# An antibody Fv against a Methylophaga transcriptional regulator

The target, a transcriptional regulator from Methylophaga sp. or possibly one domain of it: MYKQNVYILFMDALNRAISFFGTRAALGEKLGYKSKGMAVRQWESRGSVPADVARKIEELTKGEITRAELCPELFGDINSAA

The starting heavy and light variable domains: VH: QVQLVQSGAEVKKPGSSVKVSCKASGGTLSSHFTSWVRQAPGQGLEWMGWIVLVNGMTNYAQKFQGRVIITADESSNTAYMELNSLKSEDTAVYYCAKQEYVKRSGSGSYTRALLTIWGQGTMVTVSS VL: DIVLTQTPLSLPVSLGDQASISCRSSQSLLHKNGNNYLHWYLQKPGQSPKLLIYKASNRFSGVPDRFSGSGSGTDFTLKISRVEAEDLGVYFCSQDIQILLYTFGAGTKLELK

A model of the two together, with the target as the first chain:
């Protein structure tokens, strides 16, 4: 239940970030990854992003996609998710 | 754009199983949530579950837990819904639906995944 | 489970009429982020459902401005300012306040008198 909710929130937020920049490659490039879209596909498959990636996505999207959405365990309010 | 094409109508006996396919064209199902929704004749819509193709993660509505199996083949861009131990009350049109993130005009904001793209539906009739 | 109750179940109209459809939720659909996770779909005869309104009041792409949604919390309304023939069919409200856990209302059939 809890871990599935974290996964759902992450995937929703990451898919919104992909849509914000248009493609996985565009998102990866904006984040400074030479692998571009492959880094994003690895995050999708793993079900998480590094904390610094979450902060950068929030910055680049001017808060439209937040670090709390991308990393609920680190930046979210775990008590309100119950 | 993205289209979802489902397998054809089926007639089944009680106690058997049905497996409905949903193939995407003009796009991929890979990282998006793909849902299955059914509609009994003359009745409303009932969400059954979803799958994420890239890693196979699923979530089922409690009513269908234990009878429904949602699977996917990422290489063929196809999702499947199998419903076991069929009863006459399972007679319905079964839809697959793809979730998209809807951008607000002019703001760049994206909303939560919505069921924006629907397959044509697959009629499953369960009778003896 | 969150129950959505639509009224009326059938709404006979003449073309050009104003139409109003209600959806009431058993629990609040207002998220702490300020959004109401209530959506409206139209299912025309023989077709799959199509999204009309998302997050209570936002028209989906290509939806005419005669459609408007309003409400917050537990009470929501879909209005059609002037009904056209292409608007006939069954209207469903839907909710996903718990992300990707959907329920639907029973539907309101908009039909000619």

The site was largely helical, including target Tyr7, Ile8, Met11, Asp12, Asn15 and Arg16, with Arg24, Arg41 and Glu44 alongside. Initially, heavy Phe33 and Trp50 and light Ile99 and Leu100 gathered around target Ile8, while heavy Tyr101 lay against target Asp12, Asn15 and Arg16. Numbering runs sequentially along each chain, without an antibody numbering scheme.

All structures and outcomes here were computed from predicted interfaces, and none was measured. Each candidate was made from, and compared with, the best design so far.

## Heavy Ser30Asp + Val54Ile

With heavy Ser30Asp + Val54Ile, predicted affinity increased, and both replacements were kept. In CDR-H1, serine had only grazed target Arg24 and Arg41, whereas aspartate formed salt bridges with them, despite sitting near the like charge of target Glu44. In CDR-H2, the longer isoleucine rested against that glutamate, which valine had scarcely reached. Either change could have supplied the gain.

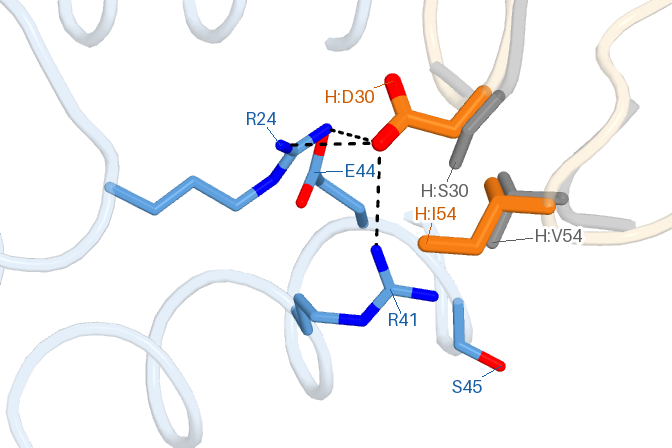
Heavy Ser30Asp + Val54Ile near target Arg24, Arg41 and Glu44, with old side chains gray, new ones orange and target residues blue. Throughout, dashed lines are the polar contacts of just the one model drawn; the description keeps to bonds found in a majority of the models.

## Heavy Val52Tyr

Heavy Val52Tyr was predicted to stabilize the complex and was carried forward. Valine had touched target Tyr7; tyrosine instead lay against target Met11, Asn15 and Glu44, hydrogen bonding to the latter two. The pose shifted, bringing heavy His32 onto target Arg24 and breaking the heavy Asp30 salt bridges. A ring with a polar tip probably suited this mix of greasy and polar surface.

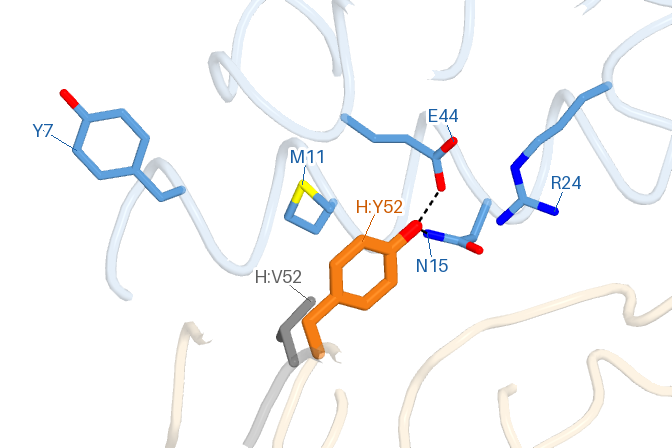
Heavy Val52Tyr among target Tyr7, Met11, Asn15 and Glu44.

## Heavy Ser31Thr + Tyr52Asn + Asn55Ala + Tyr110Trp

For heavy Ser31Thr + Tyr52Asn + Asn55Ala + Tyr110Trp, predicted affinity fell sharply, and the candidate was dropped. It could not be docked reliably, so its contacts were unknown. Heavy Ser31 and Tyr110 had been marginal, making the likelier costs the heavy Tyr52 ring and the hydrogen bond from heavy Asn55 to the target Glu44 backbone.

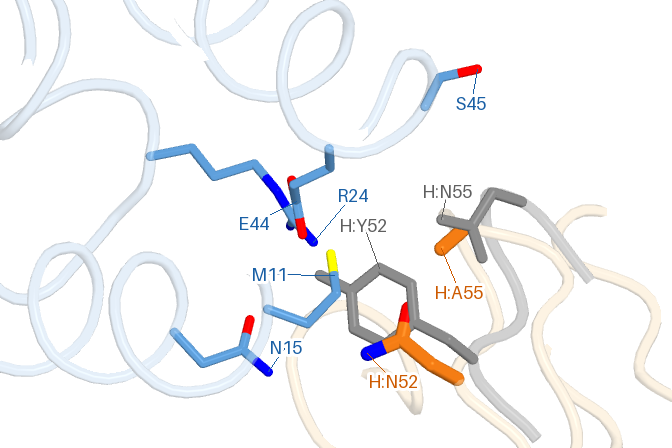
Heavy Tyr52Asn + Asn55Ala near target Met11, Asn15, Glu44 and Ser45.

## Heavy Tyr52Val + Asn55Met

Heavy Tyr52Val + Asn55Met was predicted to destabilize the complex greatly and was set aside. Valine made no lasting contact, and methionine only brushed target Glu44 and Ser45, without asparagine's hydrogen bond. The pose moved and the heavy Asp30 salt bridges returned, apparently without making up for these losses.

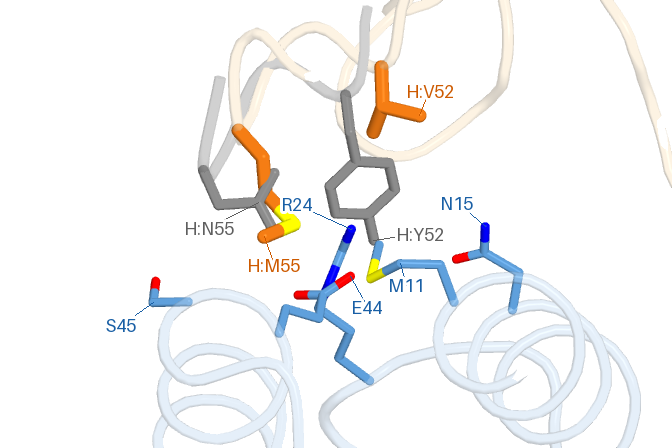
Heavy Tyr52Val + Asn55Met beside target Asn15, Glu44 and Ser45.

## Heavy Ile54Glu + Met57Phe

The CDR-H2 pair heavy Ile54Glu + Met57Phe lowered predicted affinity steeply and was discarded. Isoleucine had leaned on target Glu44 and Ser45, and methionine on target Tyr7. No dependable pose emerged, but the new glutamate may have been repelled by target Glu44, or the rigid ring may have fitted poorly where flexible methionine had been.

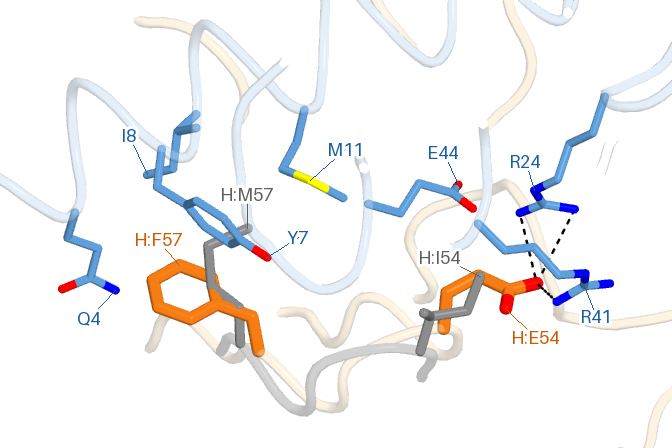
Heavy Ile54Glu + Met57Phe near target Tyr7, Arg41 and Glu44.

## Heavy Asp30Ser + Phe33Ile

Combining heavy Asp30Ser + Phe33Ile caused a large decrease in predicted affinity, so neither was kept. Heavy position 30 touched the target only lightly with either side chain. Phenylalanine, however, had covered target Met11 and Asn15, and isoleucine held no stable contact. The lost aromatic surface was the more plausible cause.

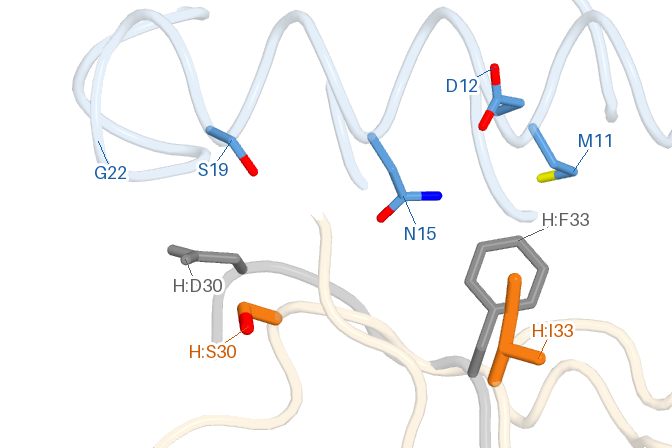
Heavy Asp30Ser + Phe33Ile with target Met11, Asn15 and Gly22.

## Heavy Tyr52Phe + Tyr101Lys

When heavy Tyr52Phe + Tyr101Lys was modelled, the complex was predicted to be far less stable, and the pair was rejected. Its binding pose was uncertain. Phenylalanine lacks the hydroxyl that could bond to target Asn15 and Glu44. In CDR-H3, lysine removed a ring spanning target Asp12, Asn15 and Arg16, and may have put positive charge beside that arginine.

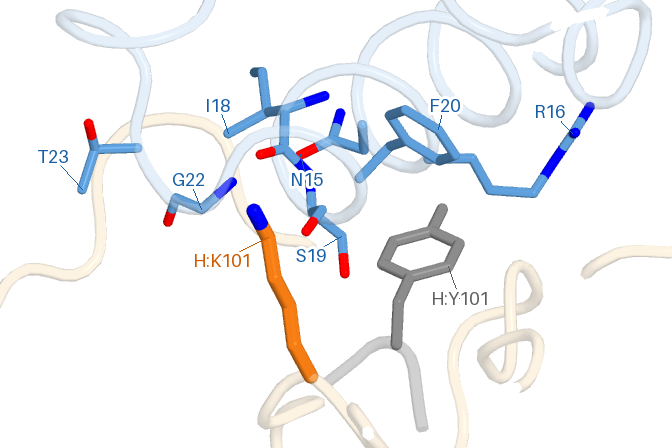
Heavy Tyr101Lys, overlaid on the earlier design's pose, near target Asn15, Arg16 and Ser19.

## Heavy Asp30Phe + His32Met + Ile54Gln + Asn55Gln

Heavy Asp30Phe + His32Met + Ile54Gln + Asn55Gln sharply reduced predicted affinity and went no further. The replacements put at risk the hydrogen bond between heavy His32 and target Arg24, along with the hold of heavy Ile54 and Asn55 on target Glu44 and Ser45. Without a trustworthy pose, the cause remained unresolved.

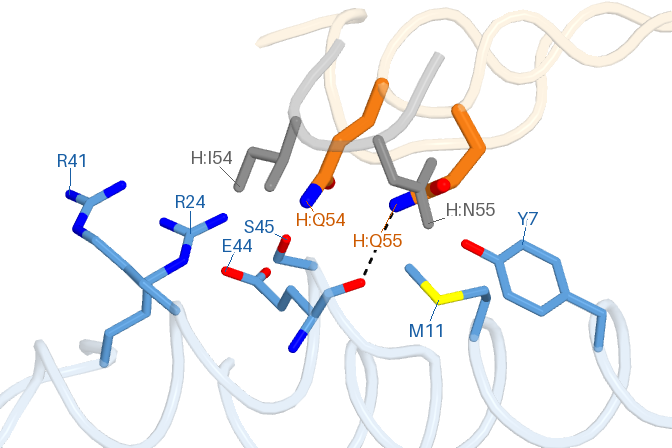
Heavy Ile54Gln + Asn55Gln near target Arg41, Glu44 and Ser45.

## Heavy Tyr52Ser + Tyr110Leu

With heavy Tyr52Ser + Tyr110Leu came a large predicted destabilization, and the best design so far stood. The pose shifted, and the small serine bonded to target Tyr7 instead of spanning target Met11, Asn15 and Glu44. Leucine settled against target Arg16, Ser19 and Phe20, improving on a faint contact, but this seemingly could not offset the disruption around CDR-H2.

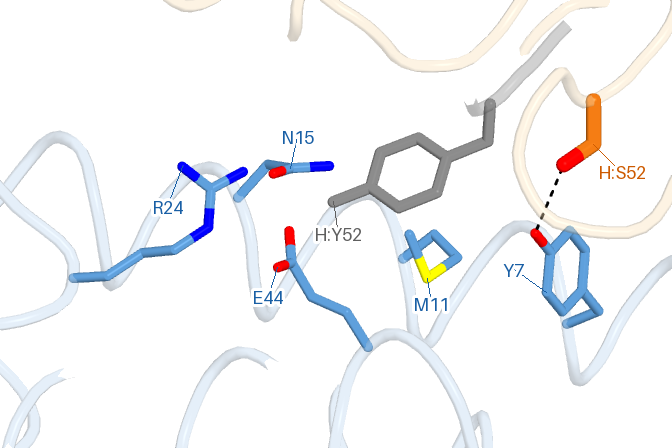
Heavy Tyr52Ser among target Tyr7, Met11, Asn15 and Glu44.

## Heavy Ser31Glu + Asn59Asp + light Ile97Phe + Leu100Ile

Heavy Ser31Glu + Asn59Asp + light Ile97Phe + Leu100Ile gave a steep drop in predicted affinity and was not adopted. Of the original residues, only light Leu100 had made firm contact, with target Ile8. Altered branching there, or the added negative charges, might have mattered, but no reliable pose was available to explain the result.

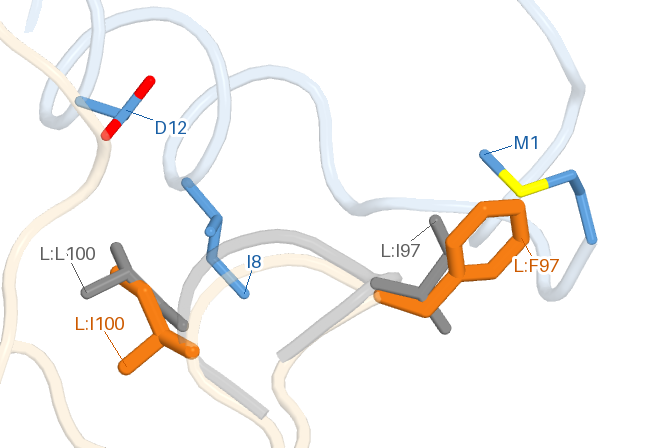
Light Ile97Phe + Leu100Ile, overlaid on the earlier design's pose, near target Met1, Ile8 and Asp12.

## Heavy His32Asn + Val102Leu + Arg104Asp + Ser107Leu

Heavy His32Asn + Val102Leu + Arg104Asp + Ser107Leu raised predicted affinity, and all four replacements were retained. Heavy Leu107 reached target Glu64, where serine had made no lasting contact. Heavy Asn32 gave up histidine's contact with target Arg24, and heavy positions 102 and 104 stayed unengaged. Leucine's added surface may have helped, as might a change in CDR-H3 shape or charge, but none was tested alone.

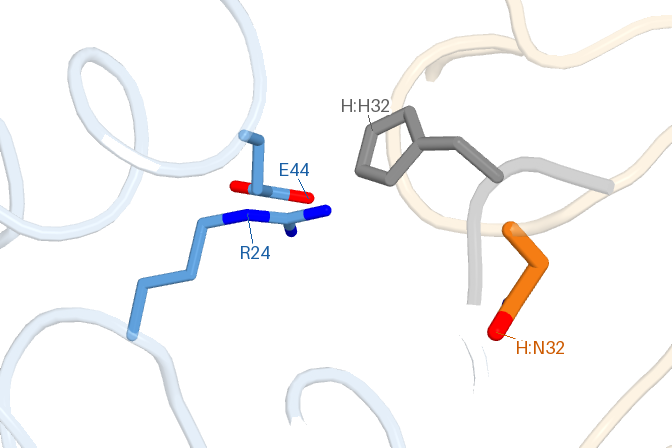
Heavy His32Asn near target Arg24 and Glu44.

## Heavy Phe33Trp + light Gln98Lys

After heavy Phe33Trp + light Gln98Lys, predicted affinity was essentially unchanged, and the pair was not kept. Tryptophan preserved the contacts with target Met11 and Asn15 and extended to target Asp12, although heavy Tyr101 no longer lay against that aspartate. Lysine lost glutamine's hydrogen bond to the target Tyr2 backbone. Gains and losses may have cancelled.

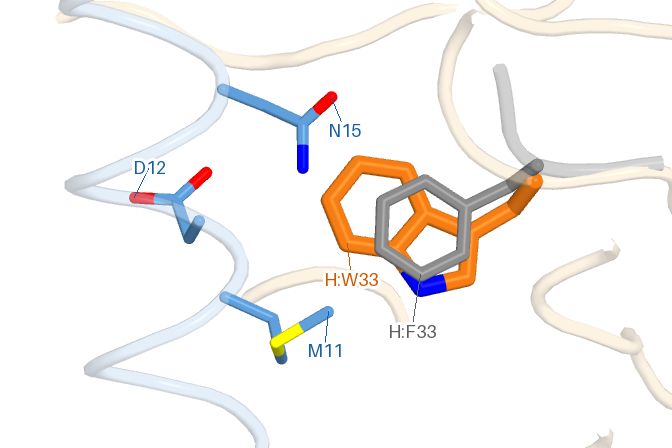
Heavy Phe33Trp beside target Met11, Asp12 and Asn15.

## Heavy Ile54Val + Tyr101Glu + Thr111Val + light Ile99Arg

Heavy Ile54Val + Tyr101Glu + Thr111Val + light Ile99Arg was predicted to destabilize the complex severely and was dropped. No convincing pose was found. Heavy Tyr101 and light Ile99 had both rested against target Asp12, and charged substitutes may have spoiled that fit. Valine also shortened a side chain that had reached target Arg41, Glu44 and Ser45.

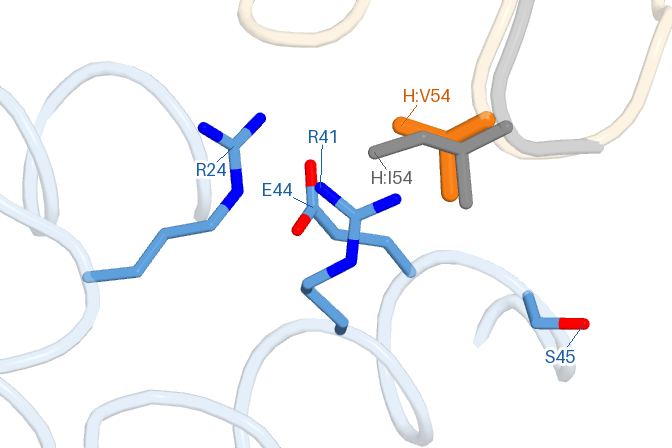
Heavy Ile54Val, overlaid on the earlier design's pose, near target Arg41, Glu44 and Ser45.

## Heavy Ile54Val + Tyr101Asp + Gly106Leu + Tyr110Phe

For heavy Ile54Val + Tyr101Asp + Gly106Leu + Tyr110Phe, predicted affinity decreased greatly, and the candidate was discarded. Its placement was also uncertain. Heavy Gly106 and Tyr110 had lacked stable contacts, though losing glycine could have restricted the loop. Shortening heavy Ile54 and swapping the heavy Tyr101 ring for an acid near target Asp12 were more direct suspects.

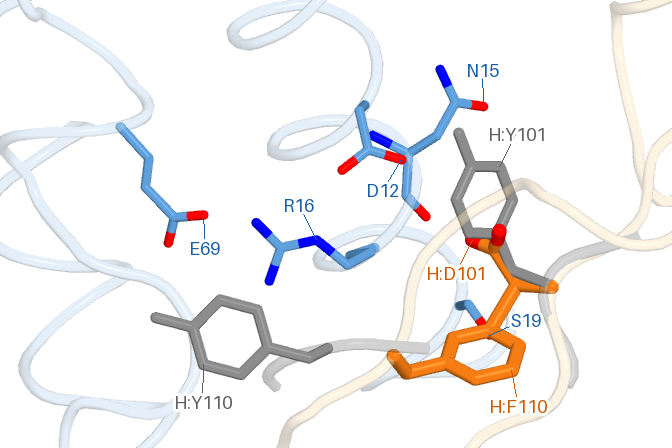
Heavy Tyr101Asp + Tyr110Phe, overlaid on the earlier design's pose, near target Asp12, Asn15 and Arg16.

## Heavy Asp30Glu + Tyr52Ala + Ile54Gln + light Gln98Val

Heavy Asp30Glu + Tyr52Ala + Ile54Gln + light Gln98Val left the complex much less stable in the prediction and was rejected. Glutamate preserved the salt bridge that heavy Asp30 had by now regained with target Arg41. However, the pose shifted, alanine touched only target Tyr7, and heavy Gln54 merely skimmed the surface. Light Val98 lost the bond to target Tyr2. Weaker CDR-H2 contact around target Glu44 probably contributed.

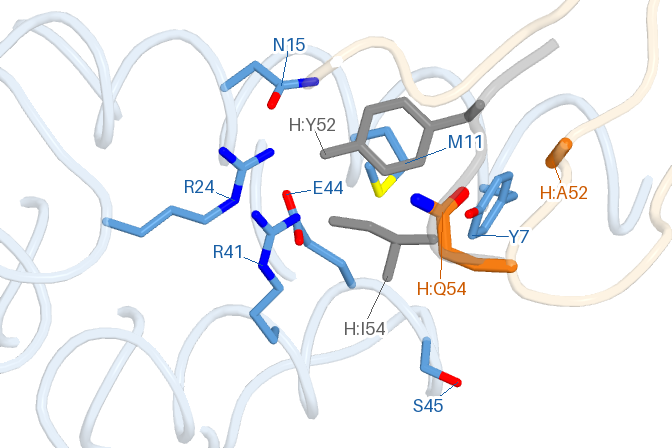
Heavy Tyr52Ala + Ile54Gln near target Tyr7, Met11, Asn15 and Glu44.

## Heavy Tyr101Phe

On its own, heavy Tyr101Phe produced a large fall in predicted affinity and was not kept. The ring still lay against target Asn15 and Arg16, but lost its contact and hydrogen bond with target Asp12. The bond from its backbone to target Ser19 also disappeared. Since only a hydroxyl was removed, that group probably anchored the residue through the aspartate.

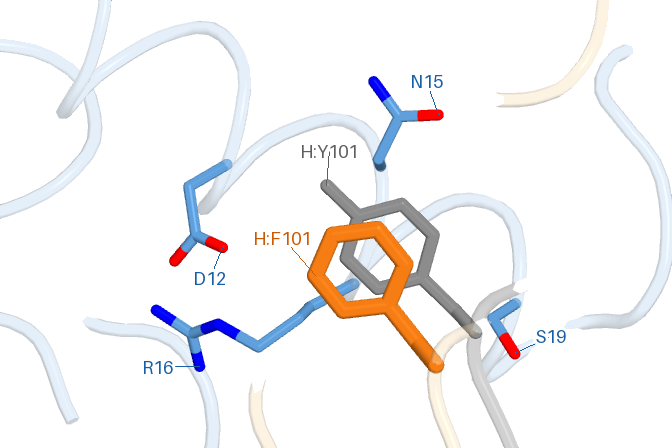
Heavy Tyr101Phe with target Asp12, Asn15, Arg16 and Ser19.

## The final design

The best design overall carried heavy Ser30Asp + His32Asn + Val52Tyr + Val54Ile + Val102Leu + Arg104Asp + Ser107Leu, with the light chain unchanged. Its predicted affinity was far above that of the start, and its interface was modelled with confidence.

Its sequences: VH: QVQLVQSGAEVKKPGSSVKVSCKASGGTLDSNFTSWVRQAPGQGLEWMGWIYLINGMTNYAQKFQGRVIITADESSNTAYMELNSLKSEDTAVYYCAKQEYLKDSGLGSYTRALLTIWGQGTMVTVSS VL: DIVLTQTPLSLPVSLGDQASISCRSSQSLLHKNGNNYLHWYLQKPGQSPKLLIYKASNRFSGVPDRFSGSGSGTDFTLKISRVEAEDLGVYFCSQDIQILLYTFGAGTKLELK

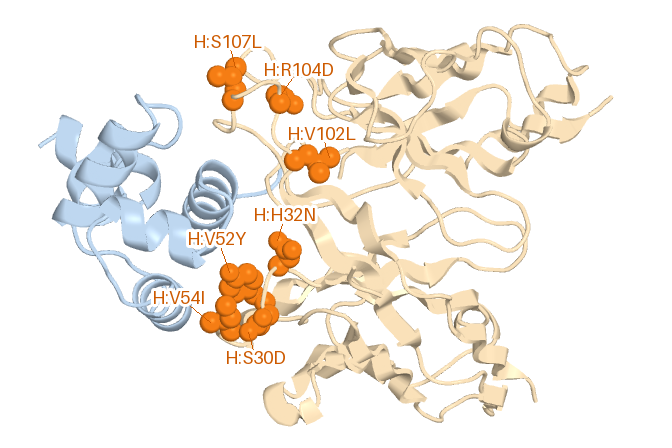
The whole final complex, with the target pale blue, the binder pale orange and side chains that differ from the start as orange spheres.

## What this target wants from a binder

The predictions favored tyrosine at heavy positions 52 and 101, each supported by a single replacement. Heavy Tyr52 bridged target Met11, Asn15 and Glu44, while heavy Tyr101 covered target Asp12, Asn15 and Arg16. Both appeared to need a ring for surface contact and a hydroxyl for hydrogen bonding.

Support for other positions came from combined replacements and was less certain. The models favored an aromatic residue at heavy 33 against target Met11, isoleucine at heavy 54 beside target Glu44, and asparagine at heavy 55 for the Glu44 backbone. An acid at heavy 30 paired with target Arg41, and leucine at heavy 107 reached target Glu64. Hydrophobic heavy Trp50, heavy Met57 and light Leu100 enclosed target Ile8.

The predictions argued against shrinking either key tyrosine or removing its hydroxyl, and against charged residues at heavy 101 or polar ones at heavy 54. New contacts elsewhere did not rescue candidates that had lost this central fit.